The target is a 5'(3')-deoxyribonucleotidase from Pseudomonadota.

Target sequence: MLTVFIDMDDVLCDYSSKIKVHKQKNPDNAFPQSVPGFFRSLEPMDGALAAVELLRKNTNVEVYILTAPSTKNPLSYTEKRLWVEDKFGYEMTHNLIICSHKGLLKGDILIDDHASGRGQEFFEGKLIQFGNEEYPNWEAVLMSLPI

Starting nanobody, numbered sequentially along the chain: EVQLVESGGGLVQPGGSLRLSCAASGFTDDGPYVIHWVRRAPGKGEELVARIKPSIGLTYYADSVKGRFTISADISKNTAYLQMNSLRVEDTAVYYCARTDTYSSKAYRISYFDHWGQGTLVTVSS

Modelled complex:
């Protein structure tokens, strides 16, 4: 059984593009991610929905979403939960972990666009850093998995 | 002894079709793998053409062949296939199949492929 943790922002959902659009439209707002509806309205990253579905169908893989909240936006907890349900259905919400310290979780693989800052550096399994030269997209990630 | 054996090459006119096969033998059933098709045209280096991870059905195609070539695999026969349609003179090359294990990012670079076939010649000419 392979346990895989998958980050949300800039891995499953396109946080950075939404931030950029908001800052262009409202440059005086330093925290667009605190606007109600921000997290629920995020678009999926290219290939993310298909990738999660492929992993969930594999009986040798257990998939969890592991994401840090935006603590300055209390709605981020609820909206991340709703985003998961909107995109993957209710059953996937049982595998959602909202936690500020990713190194507390035990598993085989962590797919995250950051190598540190939320405890990723303490994760004892393999870190796949999403979006770098080695793992630039979901195709590269899926090709590298031991499945 | 592990082996990869290509077949199905030959002479074909432009616009024609060929189907290449890569038969694997001697491999154990102990994990996922990726099959690659690589070609070497006269006077050119190696070019990755397509690859497939049969365990999950994931495929990749070079831009030069996208829409014309289709890679597939039959796991029960330990065989991968490259269906080549709408062939062009520029597709003339020796076509090799290769295999890698999937645990390393370097495993997808041509210089790191673990096992190679001997190649099959495809000639596209009128």
């Amino acid at each position: 059984m392979l346990t895989v943790f998958i980050d949300m922002d800039d891995v499953l959902c396109d946080y950075s593009s939404k931030i950029k659009v908001h800052k262009q439209k409202n440059p005086d707002n330093a925290f667009p991610q605190s606007v109600p509806g921000f997290f629920r309205s995020l678009e999926p990253m290219d290939g993310a929905l298909a990738a999660v579905e492929l992993l969930r169908k594999n009986t040798n893989v257990e998939v969890y979403i592991l994401t840090a909240p935006s603590t300055k936006n209390p709605l981020s907890y609820t909206e991340k939960r709703l985003w998961v349900e909107d995109k993957f259905g209710y059953e996937m919400t049982h595998n959602l972990i909202i936690c500020s310290h990713k190194g507390l979780l035990k598993g085989d693989i962590l797919i995250d666009d950051h190598a540190s800052g939320r405890g990723q550096e303490f994760f004892e399994g393999k870190l796949i850093q999403f979006g770098n030269e080695e793992y630039p997209n979901w195709e590269a990630v899926l090709m590298s998995l031991p499945i | 002894e592990v082996q990869l054996v290509e077949s199905g090459g030959g002479l074909v006119q432009p616009g024609g079709s060929l189907r290449l096969s890569c038969a694997a033998s001697g491999f154990t059933d102990d994990g996922p793998y990726v099959i690659h098709w690589v070609r070497r045209a006269p006077g050119k280096g190696e070019e990755l053409v397509a690859r497939i991870k049969p365990s999950i059905g994931l495929t990749y195609y070079a831009d030069s062949v996208k829409g014309r070539f289709t890679i597939s695999a039959d796991i029960s026969k330990n065989t991968a296939y490259l269906q080549m349609n709408s062939l062009r003179v520029e597709d003339t090359a020796v076509y090799y199949c290769a295999r890698t294990d999937t645990y390393s990012s370097k495993a997808y670079r041509i210089s790191y492929f673990d096992h190679w076939g001997q190649g099959t010649l495809v000639t596209v000419s009128s």

Every structure and binding outcome here is computed rather than measured.

## Threonine 59 to arginine

Problem: The binder's Thr59 only grazes target Met143. Does changing threonine 59 to arginine hurt binding?

Solution: No, predicted binding is essentially unchanged. Arg59 finds no lasting partner, which probably explains the indifference. The starting design remains the template, the best so far and the basis for the next mutant.

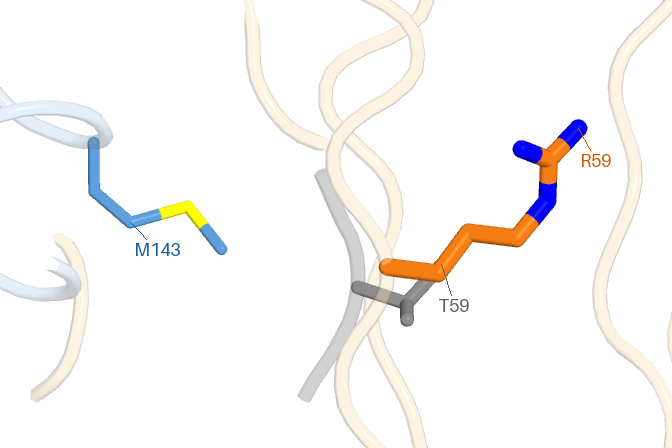
Threonine 59 to arginine near target Met143, with the old side chain gray, the new one orange and target residues blue. Each close-up shows one of several predicted models, with close polar atoms joined by dashes; the text follows the consensus of the predictions, so the two can differ.

## Lysine 53 to isoleucine

Problem: The binder's Lys53 hydrogen-bonds to the backbone of target Leu142, Met143 and Leu145, and rests against Met143. Does lysine 53 to isoleucine loosen the binder's hold?

Solution: Yes, the predicted hold is greatly reduced. No reliable bound arrangement emerges, plausibly because a hydrocarbon side chain cannot donate those hydrogen bonds.

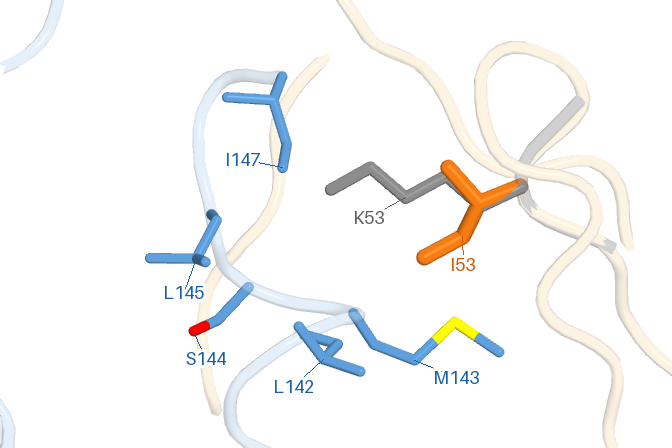
Lysine 53 to isoleucine, overlaid on the template's pose, with target Leu142, Met143 and Leu145.

## Serine 55 to isoleucine

Problem: The binder's Ser55 hydrogen-bonds to the backbone of target Ile147. What is the effect of serine 55 to isoleucine?

Solution: Negative, by prediction. The mutant's placement is uncertain, but trading a small hydroxyl group for nonpolar bulk likely costs that bond.

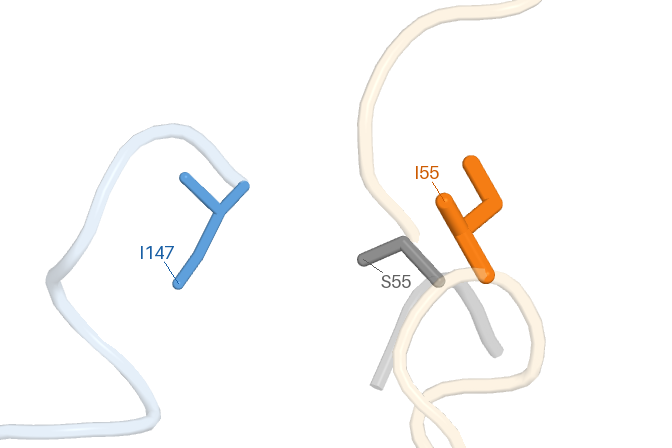
Serine 55 to isoleucine beside target Ile147.

## Lysine 53 to tyrosine, tyrosine 108 to valine

Problem: The binder's Lys53 grips the target backbone, and both it and Tyr108 touch target Met143. What comes of combining lysine 53 to tyrosine with tyrosine 108 to valine?

Solution: A large reduction in predicted binding, with no dependable model of the complex. Losing the lysine is a reasonable suspect, though this mutant cannot separate the replacements.

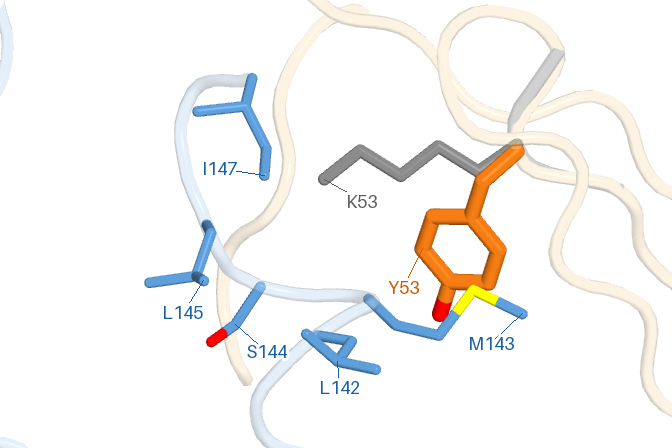
Lysine 53 to tyrosine, overlaid on the template's pose, with target Leu142, Met143 and Leu145.

## Lysine 53 to asparagine

Problem: The binder's Lys53 bonds to backbone at the end of a target helix. Does binding rise after lysine 53 to asparagine?

Solution: No, it is predicted to fall steeply, and the binder cannot be placed with confidence. Polarity alone seems insufficient: asparagine can donate hydrogen bonds but lacks lysine's reach and positive charge, which suits the exposed carbonyls at a helix's end.

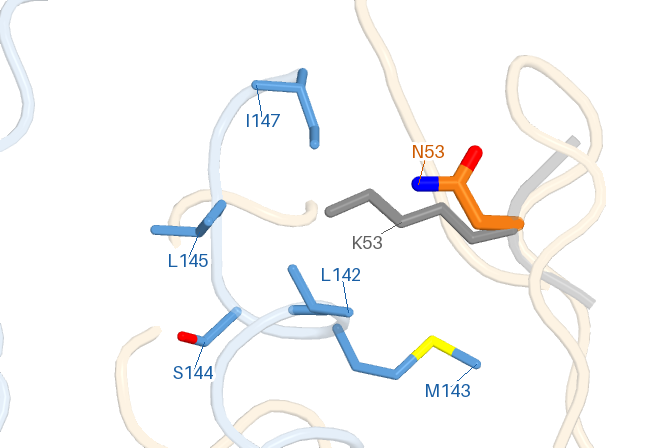
Lysine 53 to asparagine near target Leu142, Met143 and Leu145.

## Serine 105 to glycine

Problem: The binder's Ser105 hydrogen-bonds to target Glu134 and lies against both Glu134 and Tyr135. Will the serine 105 to glycine mutant bind worse?

Solution: No, it is expected to bind better, and it becomes the template. Gly105 bonds to both target residues through its own backbone. Glycine's flexibility may let this loop, CDR3, settle closer.

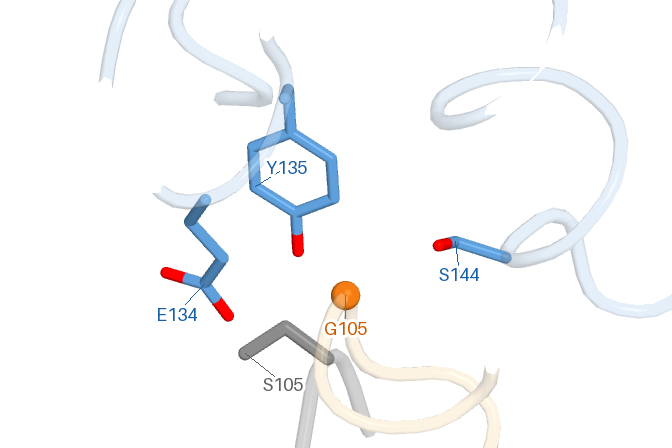
Serine 105 to glycine with target Glu134, Tyr135 and Ser144.

## Isoleucine 56 to phenylalanine

Problem: The binder's Ile56 nestles against target Leu54 and Ile147. Does isoleucine 56 to phenylalanine hurt binding?

Solution: Yes, it badly hurts predicted binding. Phe56 keeps those neighbors and adds target Leu55, Leu142 and Leu145, so the contacts do not explain the loss. The ring may be too bulky to fit comfortably.

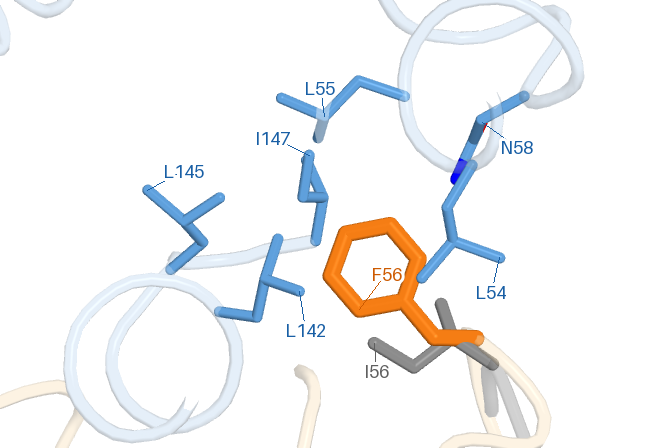
Isoleucine 56 to phenylalanine among target Leu54, Leu55, Leu142, Leu145 and Ile147.

## Isoleucine 56 and alanine 107 to tyrosine

Problem: The binder's Ile56 touches target Leu54 and Ile147, while its Ala107 has no stable contact. Do isoleucine 56 to tyrosine and alanine 107 to tyrosine together weaken the hold?

Solution: Yes, the computed hold is much weaker, with no trustworthy pose. An aromatic ring at 56 may again be the trouble, but either replacement could contribute.

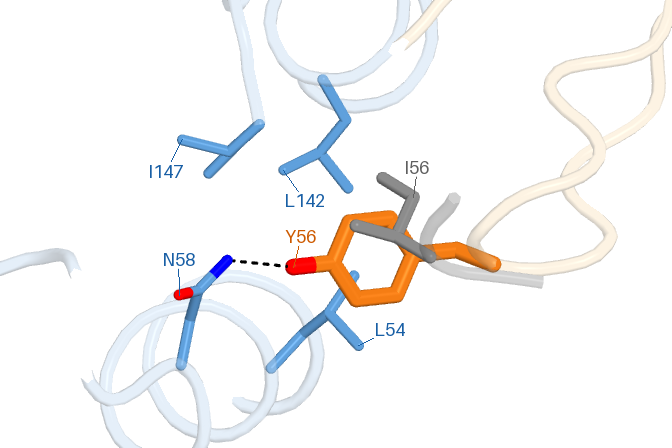
Isoleucine 56 to tyrosine near target Leu54, Asn58, Leu142 and Ile147.

## Tyrosine 103 to alanine

Problem: The binder's Tyr103 leans on target Pro146. What does tyrosine 103 to alanine do for binding?

Solution: Neutral is the prediction, so the template stays. Ala103 only brushes Pro146, and binder Gly105 loses its bond to target Glu134. The ring appears dispensable.

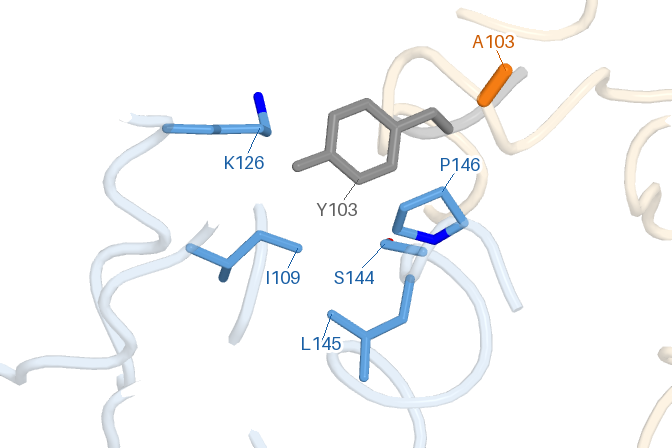
Tyrosine 103 to alanine near target Lys126 and Pro146.

## Tyrosine 108 to arginine

Problem: In the current template, Tyr108 bonds to the backbone of target Glu133 and touches Glu134, Pro136 and Ala140. What is the outcome of tyrosine 108 to arginine?

Solution: No meaningful shift in predicted binding, and tyrosine stays. Arg108 retains the backbone bond and the Pro136 contact, which may be enough to stand in for it.

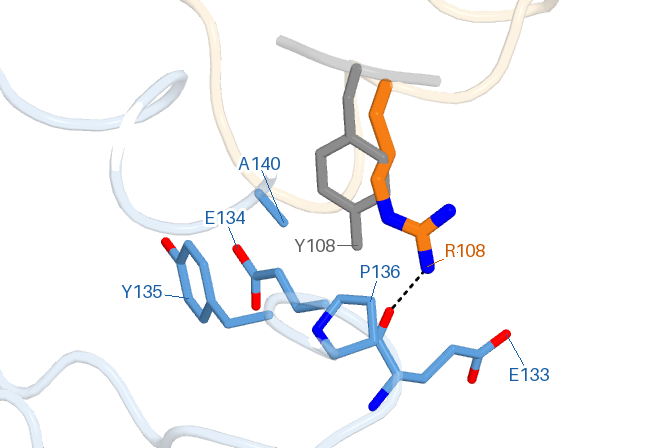
Tyrosine 108 to arginine with target Glu133, Glu134, Pro136 and Ala140.

## Threonine 102 to valine

Problem: The binder's Thr102 makes no persistent contact with the target. Does binding rise after threonine 102 to valine?

Solution: Yes, modelled binding rises, and this mutant becomes the template. Val102 meets target Ser144 and Leu145, suggesting that a methyl suits this spot better than a hydroxyl. Binder Tyr108 also gains a bond to target Asn137, while Gly105 loses its bonds to target Glu134 and Tyr135.

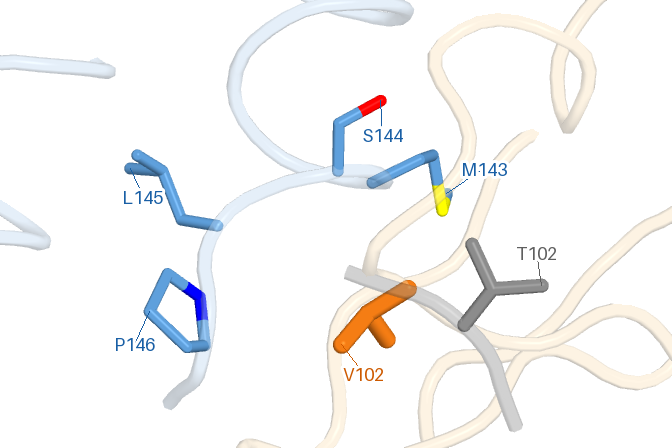
Threonine 102 to valine beside target Ser144 and Leu145.

## Proline 54 to aspartate

Problem: The binder's Pro54 has no consistent target partner. Will the proline 54 to aspartate mutant bind worse?

Solution: Yes, it is predicted to bind worse. Asp54 also lacks a partner, and changes elsewhere are mixed: binder Lys53 and Tyr108 gain bonds to the target backbone, but Tyr108 loses target Asn137 and Glu139. The contacts give no clear explanation, though proline may brace the loop between Lys53 and Ser55.

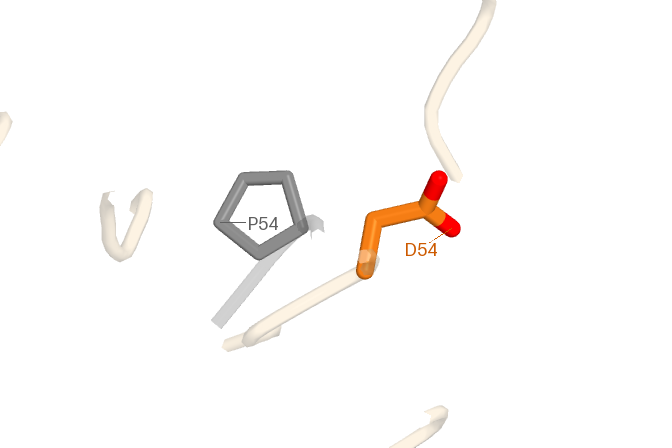
Proline 54 to aspartate, with no target residue close enough to draw.

## Tyrosine 103 to asparagine

Problem: The binder's Tyr103 still rests on target Pro146. Does tyrosine 103 to asparagine hurt binding?

Solution: No, computed binding is about the same, and the template is unchanged. Asn103 holds no steady contact, again suggesting that this side chain matters little. Binder Gly105 regains its bond to target Tyr135 as Tyr108 loses its bond to target Asn137.

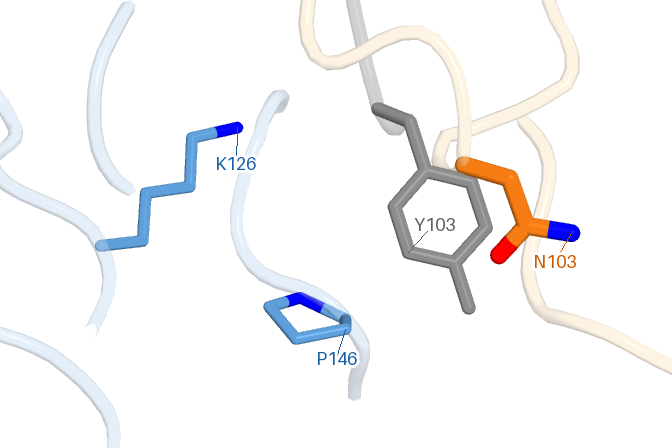
Tyrosine 103 to asparagine near target Lys126 and Pro146.

## Valine 34 to isoleucine, tyrosine 108 to leucine

Problem: The binder's Val34 touches target Met143, while its Tyr108 contacts target Pro136, Glu139 and Ala140 and bonds to Asn137. Does pairing valine 34 to isoleucine with tyrosine 108 to leucine reduce the hold?

Solution: No, the predicted hold becomes firmer, and both replacements enter the template. Ile34 and Leu108 both meet target Met143, and Leu108 also touches Ala140. Binder Ser104 and Gly105 gain bonds to target Glu134, and Gly105 to Ser144, although Pro32 parts from target Pro146 and Val102 from Ser144. Together, the replacements may enclose the methionine more snugly.

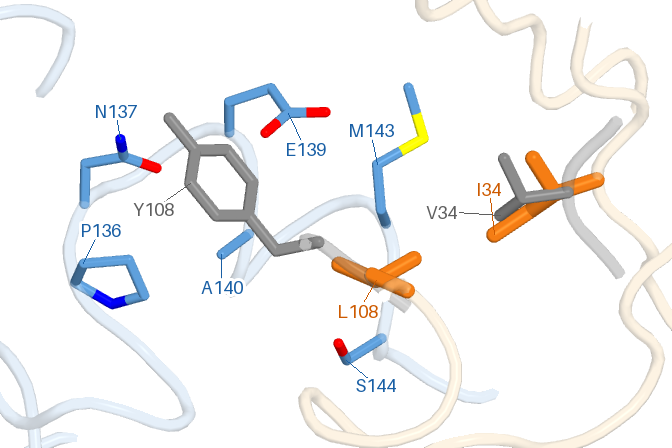
Valine 34 to isoleucine and tyrosine 108 to leucine near target Pro136, Ala140 and Met143.

## Leucine 108 to valine

Problem: The binder's Leu108 sits against target Ala140 and Met143. What is the effect of leucine 108 to valine?

Solution: Negative, as modelled. Val108 touches the same residues, but binder Ser104 and Gly105 lose their bonds to target Glu134, and Tyr103 its backbone bond to target Lys126. The shorter side chain may shift the loop.

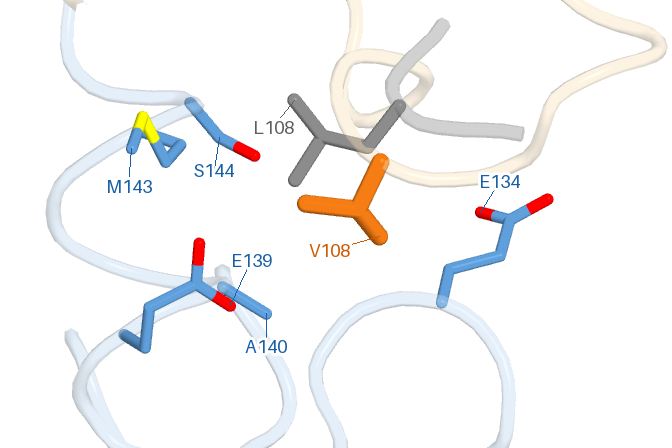
Leucine 108 to valine beside target Ala140 and Met143.

## Isoleucine 34 to valine

Problem: The binder's Ile34 contacts target Met143. What is the outcome of isoleucine 34 to valine, with Leu108 kept?

Solution: A large reduction in expected binding. Val34 still reaches Met143, but binder Tyr103 loses target Lys126 and Pro146, and Ser104 loses target Glu134, despite some new contacts elsewhere. Isoleucine's extra carbon may help support CDR3 in position.

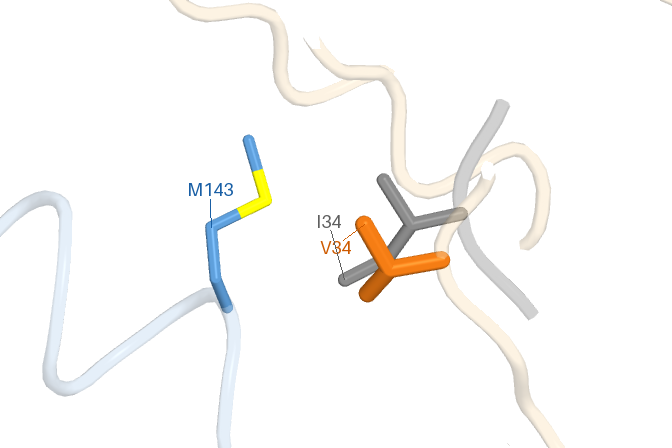
Isoleucine 34 to valine beside target Met143.

## Leucine 108 to tyrosine

Problem: The binder's Leu108 covers target Ala140 and Met143. Does binding rise after leucine 108 to tyrosine, with Ile34 kept?

Solution: No, predicted binding falls sharply. Tyr108 touches Ala140 and bonds to its backbone but leaves Met143, and binder Gly105 loses its bond to target Ser144. Since undoing either replacement is costly, Ile34 and Leu108 appear to depend on each other.

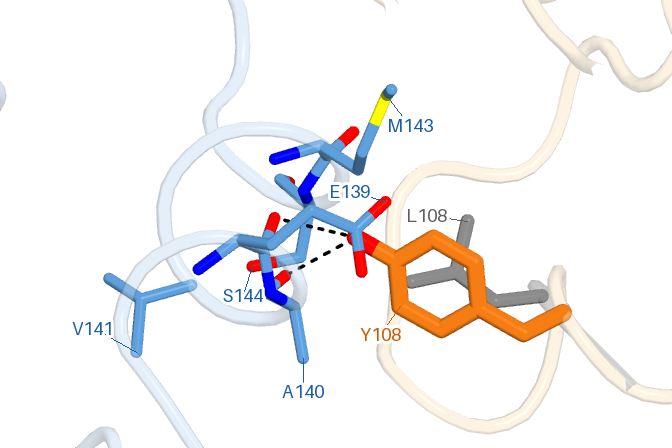
Leucine 108 to tyrosine near target Ala140, Met143 and Ser144.

## What the predictions favor

The best design carries serine 105 to glycine, threonine 102 to valine, valine 34 to isoleucine and tyrosine 108 to leucine. It is predicted to bind far better than the start, with moderate confidence in the modelled interface.

Final sequence: EVQLVESGGGLVQPGGSLRLSCAASGFTDDGPYIIHWVRRAPGKGEELVARIKPSIGLTYYADSVKGRFTISADISKNTAYLQMNSLRVEDTAVYYCARTDVYSGKALRISYFDHWGQGTLVTVSS

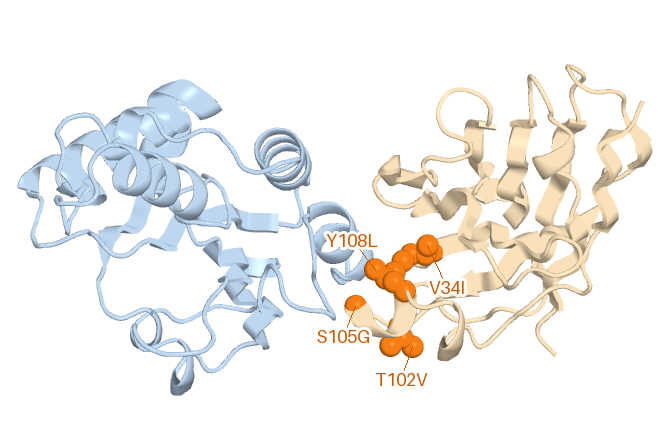
The final complex, with the target pale blue, the binder pale orange and side chains that differ from the start as orange spheres.

The predictions favor a binder that grips the exposed backbone at the end of the target chain. That calls for a long, positive Lys53 and a small, polar Ser55, with Pro54 between them and an aliphatic Ile56 against target Leu54 and Ile147.

Around target Met143, they favor Ile34 and Leu108 together. Binder Arg51 and Leu58 also line this patch, and Arg51 and Arg109 form salt bridges with target Glu139 and Glu133 respectively, though none of these is tested. In CDR3, a nonpolar Val102 and a flexible Gly105 are preferred, while positions 59 and 103 of the binder tolerate the replacements tried.

The changes to avoid are neutral substitutes for Lys53, aspartate at 54, nonpolar bulk at 55, aromatic rings at 56 and breaking up the Ile34 and Leu108 pair. As Phe56 shows, touching more of the target does not guarantee better predicted binding.